Designing an antibody Fv against an ORF6C domain-containing protein

The target is an ORF6C domain-containing protein from an Anaerolineales bacterium, possibly just one domain of it. The site spans several helical stretches and the C-terminal loop.

Target sequence: MDSIEQRLSPRESVTPDQASQISQAVKTVAIALGKQTQRSEFGAVYGELYRKFGITSYKLMPASRFKESMQFLTEWYRSLTGSDEIPF

Starting Fv: VH: EVQLLESGPELVRLGASVKVSCKASGYNFTDGLMYWVKQSHGKSLEWIGYIVVGLDLASYNQKFKGKATLTVDKSSSTAFMHLNSLTSEDSAVYYCARYGRTRSDGKLKSYWGQGTSVTVSS VL: DIVMTQAAPSVPVTPGESVSISCRSSKSLDPSSPNGSLYWFLQRPGQSPQLLIYRFSNRASGVPDRFSGSGSGTAFTLRISKVEAEDVGVYYCMQRGFFTRTFGGGTKLDVK

Structure prediction before any mutation:
């Protein structure tokens, strides 16, 4: 029970910078989706993110799942646009 | 043939503004991103930001927030970068750039404007 | 905010020889992560930059086989075998992350 990771693991949620990156990626996906549906889609994208990761706010994303959350949004953007050039 | 043609050299005064244009041709302008890059004399390249052309959605390097504004005019296939409140530190060559895949081998290629020299005079 | 360091500002080389240009990142770049990508650019004298290598080791369209990228973690290398006179210029590495792109300081290849 002397793992360095356990002693150096003070955070459960993403950093403010990571949270900002999540919110910006959500904005990008929501705008891309909204172009197809002709509606504001921010709530839909946040809702699906929250359901996928079991959270109630993007600021509560577990730090260990940050990369996975960005991959999720990346794949969503790719599916919406057909583009392999991801803006985030 | 993909081409990016930038506006010509600018000599501007301290505190003024400048708008650099980048006219695109040879591809669907609304596909992909347009990047803007600064190169001061004797220094490295710096990313200013990019705009997702089809979404009219810009993202900026934190250093350039408040300094640069990126826009597009889809009808003229032209991207713009506006710099405000110019200082001598803004004197540089400014490039627009994009990526695309070639049909011949499917590999990525970058396409760059010729560069726009901006000189801020006191 | 990742810092990209090219420790050598200039590297001399004789045509026909091979050369390596080094680049280090302040944080590990993970190729399995969307935020862990590394690019190489060449700027020949009087020209705009051009992409040489994308996503660590993929050659851009039209780039000769003598250019190769390698490395992982925080240390990356661009190798140029059998250098030609046209290879003169400044080589930049660039990190691509989430909403960030950061260039190294550049390394001038000084072809004799």

Every structure and binding outcome here is computed, and none is measured. Numbering is sequential along each chain. Binder residues are marked VH or VL, and unmarked residues belong to the target. Each variant is made from and compared with the working design, the best so far.

How would you characterise the impact on the bound state of methionine in place of VH Leu55 and asparagine in place of VH Arg101?

Prediction: The bound state is greatly destabilised. VH Leu55 in CDR-H2 ordinarily rests against Ile31, Ala32 and Lys35, while VH Arg101 in CDR-H3 forms a salt bridge with Asp84. Neutral asparagine cannot replace that charge, which may contribute, but the variant has no reliable pose to inspect.

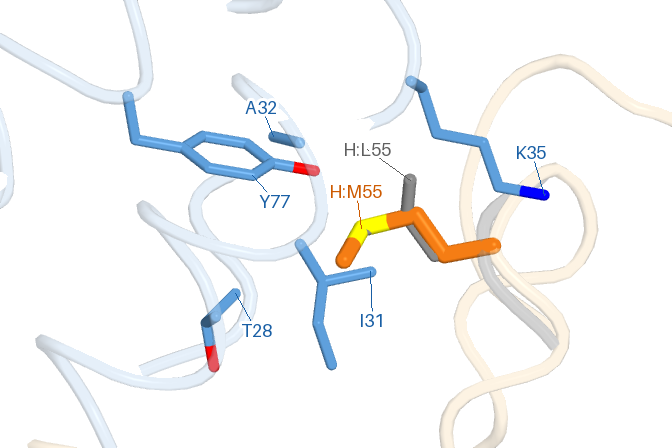
Methionine (orange) in place of VH Leu55 (gray), overlaid on the earlier pose, with target residues including Ile31, Ala32 and Lys35 in blue. Throughout, dashed lines are the polar contacts of just the one model drawn; only those that persist from model to model count as bonds in the text.

Does glutamate in place of VL Pro34, with tyrosine in place of VL Phe98, sacrifice binding strength?

Prediction: No, modelled strength improves, and both substitutions enter the working design. In CDR-L1, proline's contact with Gln71 gives way to a salt bridge between glutamate and Arg78. In CDR-L3, tyrosine keeps phenylalanine's contacts with Gln21, Phe66 and Met70 and adds Phe88. Charge pairing, fuller aromatic packing or both could be responsible.

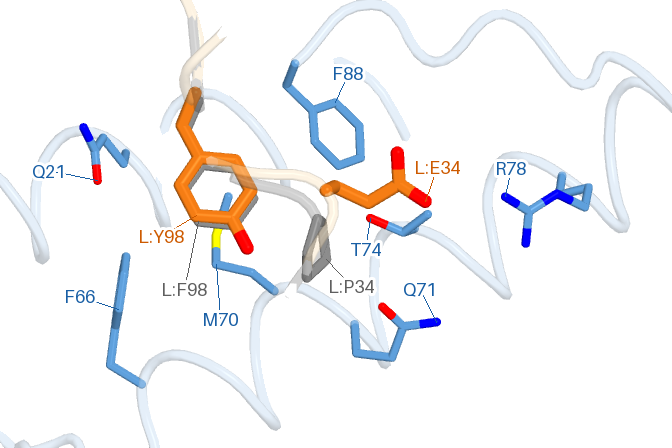
Glutamate in place of VL Pro34 and tyrosine in place of VL Phe98, with Met70, Arg78 and Phe88.

Is arginine in place of VH Gly54, with tyrosine in place of VL Gly97, deleterious to binding?

Prediction: No; it is advantageous, and both are kept. In CDR-H2, glycine's backbone hydrogen bond to Lys35 becomes a glancing contact. In CDR-L3, glycine grazes Phe88, whereas tyrosine grazes Asp17, Gln21 and Phe66. These contacts explain little, so the benefit may be indirect: VL Glu34 gains a hydrogen bond to Gln71, and VL Asn35 bonds to Thr74 and the Phe88 backbone.

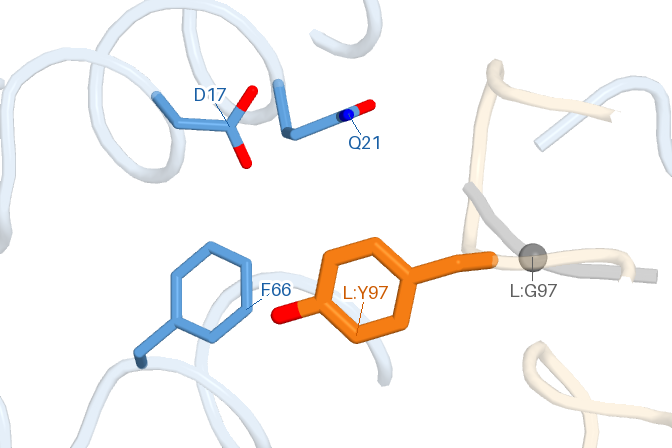
Tyrosine in place of VL Gly97, with Asp17, Gln21 and Phe66.

What do aspartate in place of VL Tyr98 and tyrosine in place of VL Phe99 do to binding?

Prediction: They severely impair it. Aspartate loses the ring's contacts with Phe66, Met70 and Phe88. Its CDR-L3 neighbour, previously against Gln21, Gln24, Ala25 and Phe88, retains only Gln24. The pose shifts, bringing VH against Thr81. This partly hydrophobic surface probably accommodates the added polarity poorly.

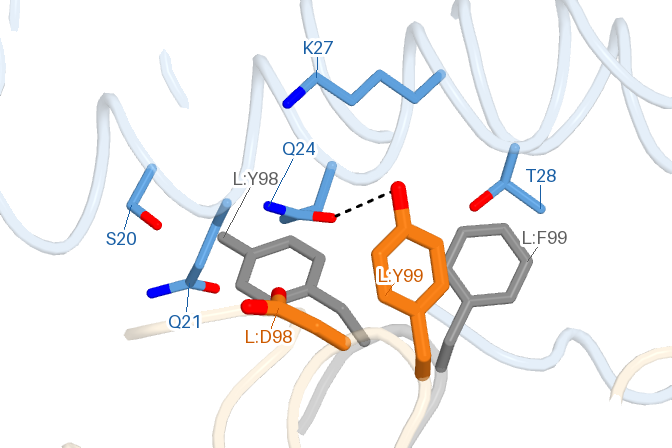
Aspartate in place of VL Tyr98 and tyrosine in place of VL Phe99, with Gln21 and Gln24, the old binder overlaid on the new pose.

Do aspartate in place of VH Leu55 and arginine in place of VL Tyr97 make a better, worse or equivalent binder?

Prediction: A worse binder. Aspartate keeps Ile31 but loses Ala32, plausibly because a carboxylate suits these nonpolar neighbours less than leucine does. Arginine gives up tyrosine's faint contacts without finding a steady partner, and VL Thr100 loses its hydrogen bond to Gln21.

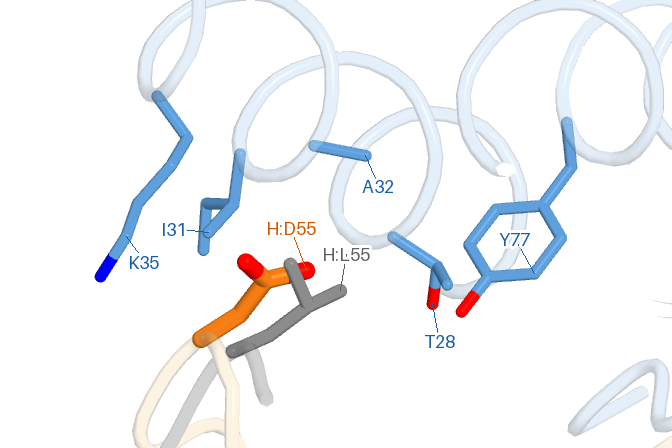
Aspartate in place of VH Leu55, with Ile31 and Ala32.

Is recognition improved by proline in place of both VH Leu33 and VL Glu34, leucine in place of VH Arg54 and isoleucine in place of VH Leu57?

Prediction: No, it worsens sharply, and no dependable complex emerges. In the working design, VH Leu33 in CDR-H1 meets Glu85 and Pro87, VH Arg54 skims Lys35, and VH Leu57 in CDR-H2 covers Lys27, Thr28 and Ile31. Replacing VL Glu34 removes the charge paired with Arg78, and prolines may distort the loops, but no single cause is isolated.

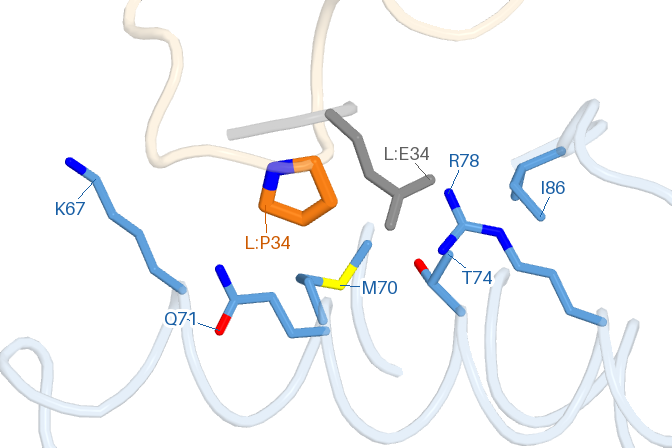
Proline in place of VL Glu34, with Gln71, Thr74 and Arg78.

How is the bound state affected by histidine in place of VH Arg54 and leucine in place of VL Phe99?

Prediction: It is destabilised. Histidine, like arginine, makes only marginal contact. Leucine preserves the backbone hydrogen bond to Gln21 but loses Ala25, while VL Tyr98 loses its packing against Gln21. Leucine may fill this space less completely than a broad ring.

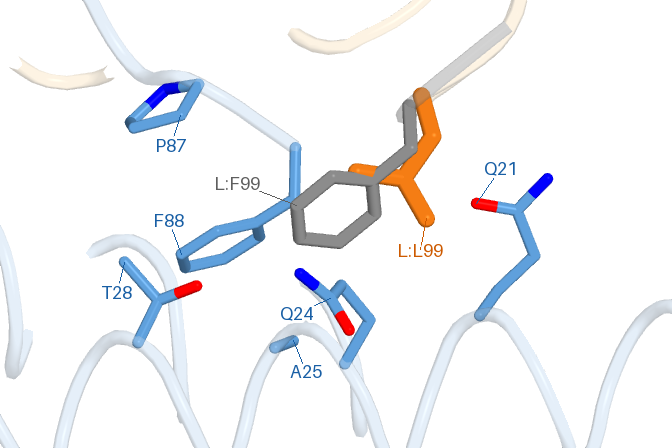
Leucine in place of VL Phe99, with Gln21, Ala25 and Phe88.

Is binding strength sacrificed with glutamate in place of VH Leu33, proline in place of VL Glu34, glycine in place of VL Tyr97 and phenylalanine in place of VL Tyr98?

Prediction: Yes, expected strength falls steeply. The VL substitutions restore starting residues, giving up the Arg78 salt bridge. The new VH glutamate hydrogen-bonds to Tyr77 and Ser83, abandoning leucine's partners Glu85 and Pro87. The pose shifts and CDR-H2 loses packing against Thr28 and Ile31. Repulsion between the glutamate and Glu85 may contribute.

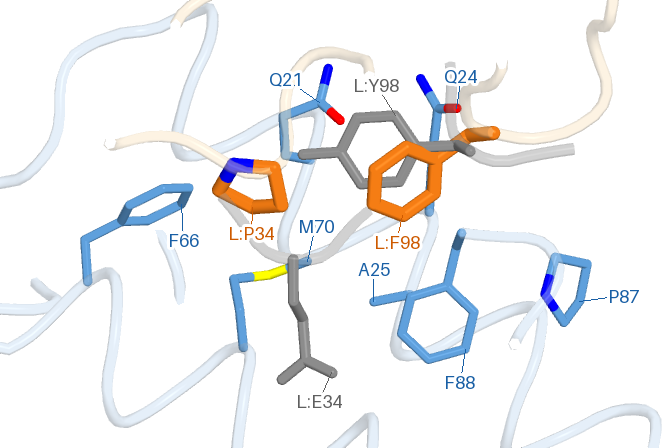
Proline in place of VL Glu34 and phenylalanine in place of VL Tyr98, with Phe66, Met70 and Phe88, the old binder overlaid on the new pose.

Are glycine in place of VL Ser33 and serine in place of VL Arg101 deleterious to binding?

Prediction: Yes, highly deleterious. Glycine removes a slight CDR-L1 contact with Lys67. In CDR-L3, serine seems too short to retain arginine's hydrogen bond to the Pro87 backbone. VL Arg96 picks up that bond, but the salt bridges to Asp84 and Arg78 disappear, suggesting a wider disturbance.

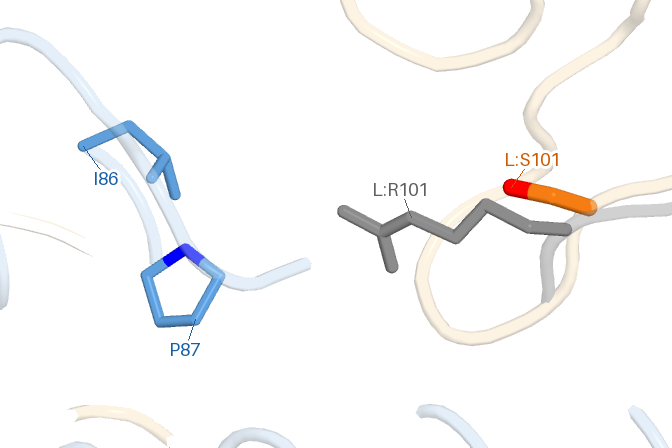
Serine in place of VL Arg101, with Ile86 and Pro87.

What happens to binding with isoleucine in place of VH Leu33, threonine in place of VH Tyr35, asparagine in place of VL Ser32 and serine in place of VL Phe99?

Prediction: It is greatly impaired. Hydrogen bonds vanish between VH Tyr35 in CDR-H1 and Glu85, and between VL Ser32 in CDR-L1 and Lys67. The pose moves: isoleucine meets Arg78, Asp84 and Ile86, while the new serine merely brushes Glu75. Shrinking both aromatic side chains plausibly loosens the original arrangement.

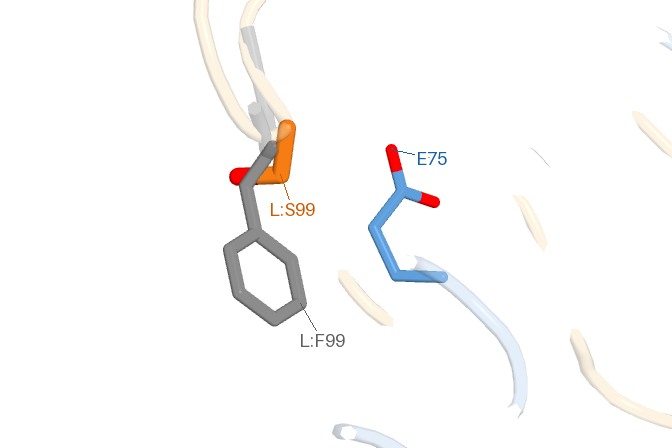
Serine in place of VL Phe99, with Glu75, the old binder overlaid on the new pose.

With phenylalanine in place of VH Leu33 and valine in place of VL Glu34, is the binder better, worse or equivalent?

Prediction: Worse. Phenylalanine keeps Glu85 and Pro87 and adds Ile86, though the backbone hydrogen bond to Glu85 goes and VH Leu55 loses Ile31. Nonpolar valine can neither pair with Arg78 nor reproduce glutamate's hydrogen bond to Gln71, a likely part of the cost.

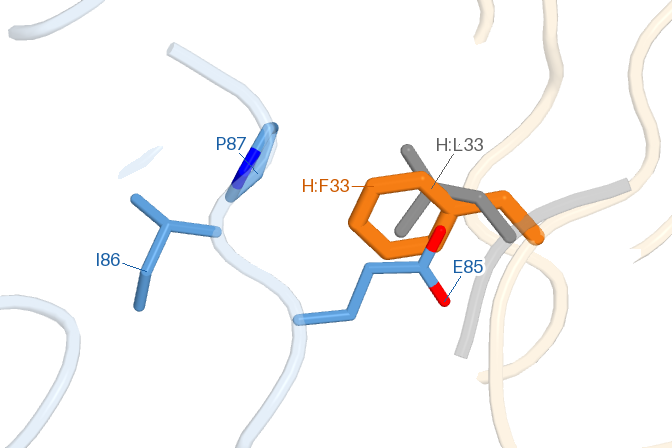
Phenylalanine in place of VH Leu33, with Glu85, Ile86 and Pro87.

Do glutamate in place of VH Leu55, glycine in place of VH Leu57, asparagine in place of VL Tyr98 and alanine in place of VL Phe99 confer improved recognition?

Prediction: No, recognition worsens drastically, and the Fv cannot be placed with confidence. Small or polar residues replace both the leucines around Ile31 and the rings around Phe88, probably stripping hydrophobic support from both chains at once.

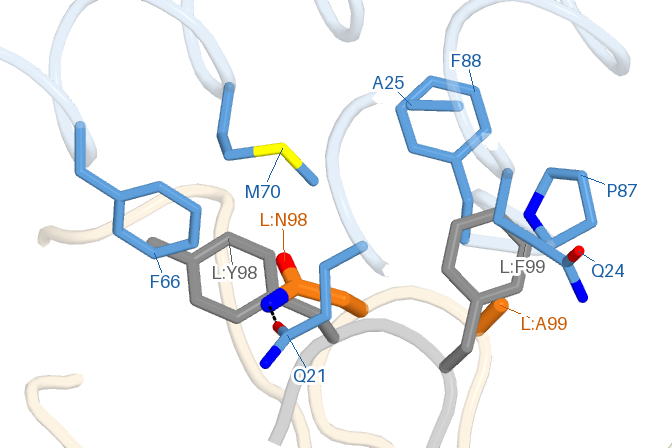
Asparagine in place of VL Tyr98 and alanine in place of VL Phe99, with Gln21, Met70 and Phe88.

How would you characterise the bound state with proline in place of VH Leu55 and alanine in place of VH Ser59?

Prediction: It is strongly destabilised, leaving no trustworthy pose. The serine only grazes Gln24, whereas the leucine lies against Ile31 and Ala32. Proline could remove that packing and bend CDR-H2, although the alanine's effect cannot be separated.

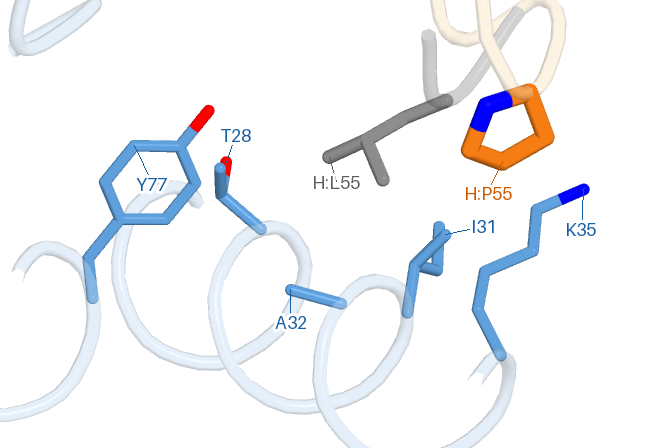
Proline in place of VH Leu55, overlaid on the earlier pose, with Ile31 and Ala32.

Does isoleucine in place of both VH Leu33 and VH Tyr50, with phenylalanine in place of VH Leu57 and tryptophan in place of VH Leu108, sacrifice binding strength?

Prediction: No, computed strength improves, and all four join the working design. Both isoleucines stay against Pro87, despite losing hydrogen bonds to Glu85 and the Pro87 backbone respectively. Phenylalanine adds Gln24 to leucine's contacts. In CDR-H3, tryptophan reaches Asp84 and Glu85, where leucine has no steady partner. VH Arg54 also settles against Lys35, and VH Leu55 against Thr28 and Tyr77. Broader packing appears to outweigh the lost bonds.

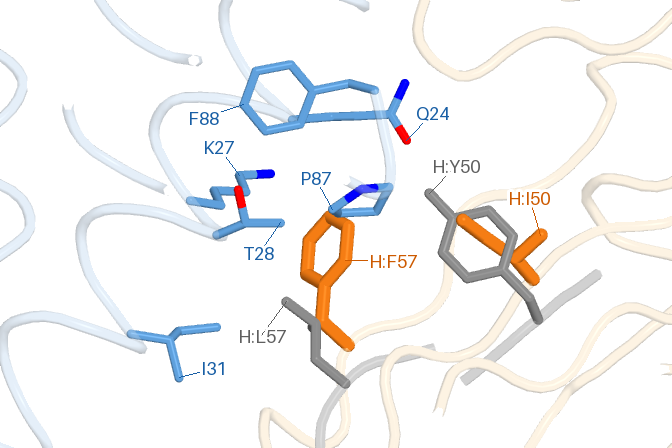
Isoleucine in place of VH Tyr50 and phenylalanine in place of VH Leu57, with Gln24, Ile31 and Pro87.

Is tryptophan in place of VH Leu55, with threonine in place of VL Arg96, deleterious to binding?

Prediction: Yes, severely. In CDR-L3, threonine loses arginine's hydrogen bonds to the backbone of Ile86 and Phe88. The pose changes, and tryptophan, perhaps too bulky for leucine's niche beside Ile31 and Tyr77, lies at Met70 and Thr74.

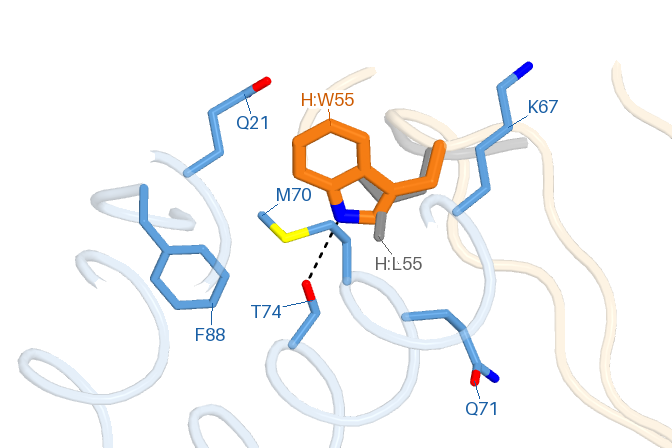
Tryptophan in place of VH Leu55, with Met70 and Thr74, the old binder overlaid on the new pose.

What do glutamate in place of VH Tyr35 and glutamine in place of VL Phe99 do to binding?

Prediction: They impair it greatly. Glutamate loses tyrosine's hydrogen bond to Glu85 and may repel that residue. Flexible, polar glutamine retains Gln24 and Phe88 but loses Gln21, Ala25, Thr28 and Pro87. CDR-H2 packing also recedes.

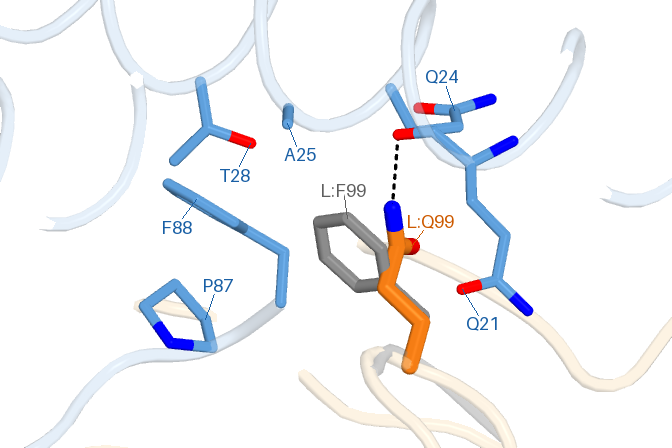
Glutamine in place of VL Phe99, with Gln24, Ala25 and Phe88.

Do lysine in place of VL Arg96 and phenylalanine in place of VL Tyr98 give a better, worse or equivalent binder?

Prediction: About equivalent, so the working design stands. Lysine loses the Ile86 bond but still bonds to the Phe88 backbone. Phenylalanine keeps tyrosine's partners, suggesting that the hydroxyl matters little here. The salt bridge from VL Asp30 to Lys67 disappears without evident net cost.

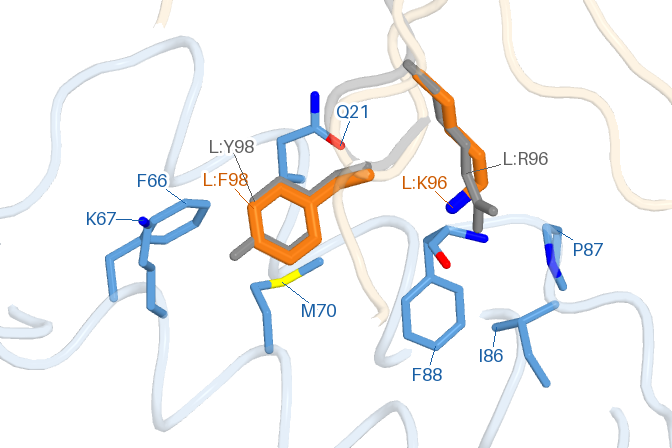
Lysine in place of VL Arg96 and phenylalanine in place of VL Tyr98, with Met70, Ile86 and Phe88.

Do methionine in place of VL Arg96 and valine in place of VL Phe99 improve recognition?

Prediction: No, recognition becomes far worse. Methionine lacks a side-chain hydrogen-bond donor and loses hold of the Ile86 and Phe88 backbone. The smaller valine retains only Phe88. Either loss could underlie the shifted pose and reduced CDR-H2 packing.

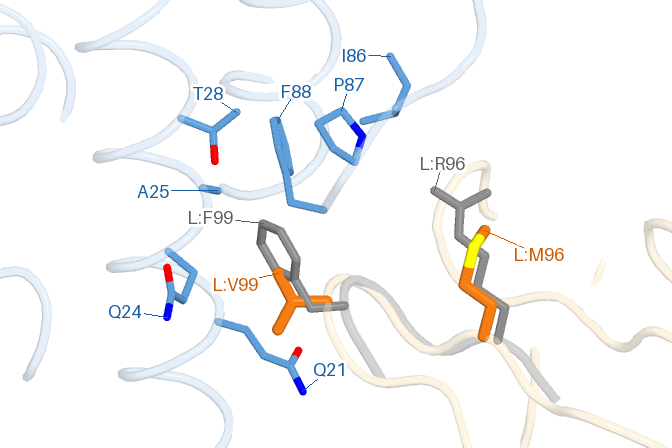
Methionine in place of VL Arg96 and valine in place of VL Phe99, with Ala25, Ile86 and Phe88.

The best design overall, predicted to bind far better than the start, carries VH Ile33, VH Ile50, VH Arg54, VH Phe57, VH Trp108, VL Glu34, VL Tyr97 and VL Tyr98.

Final Fv: VH: EVQLLESGPELVRLGASVKVSCKASGYNFTDGIMYWVKQSHGKSLEWIGIIVVRLDFASYNQKFKGKATLTVDKSSSTAFMHLNSLTSEDSAVYYCARYGRTRSDGKWKSYWGQGTSVTVSS VL: DIVMTQAAPSVPVTPGESVSISCRSSKSLDPSSENGSLYWFLQRPGQSPQLLIYRFSNRASGVPDRFSGSGSGTAFTLRISKVEAEDVGVYYCMQRYYFTRTFGGGTKLDVK

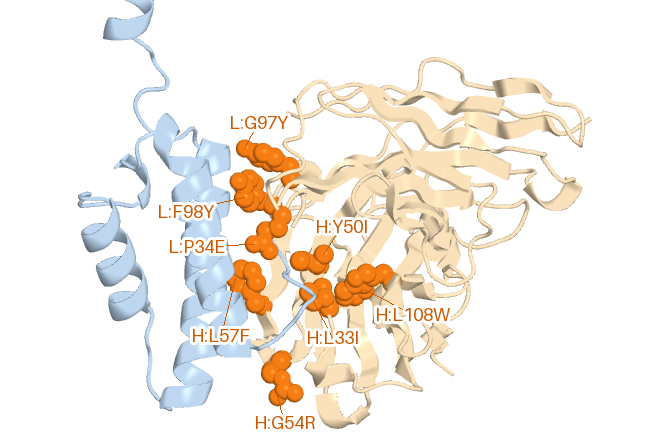
The final complex, with the target pale blue, the binder pale orange and side chains that differ from the start as orange spheres.

Against this target, the predictions favor hydrophobic packing from both chains. VL supplies tyrosine or phenylalanine at 98 and phenylalanine at 99, around Gln21 and Phe88. VH supplies leucine at 55 against the Ile31 helix. Phenylalanine at VH 57, isoleucines at VH 33 and 50 beside Pro87, and tryptophan at VH 108 are favored as a group.

They also favor polar partners for the C-terminal loop: long, positively charged donors at VL 96 and 101 for its backbone, VH Tyr35 for Glu85 and VH Arg101 for Asp84. Nearby, VL Glu34 complements Arg78. Because substitutions come in groups, each preference is an inference, but the predictions argue against shrinking the CDR-L3 rings at VL 98 and 99, replacing VH Leu55, introducing prolines into contact loops, removing those donors or placing acidic residues beside Glu85.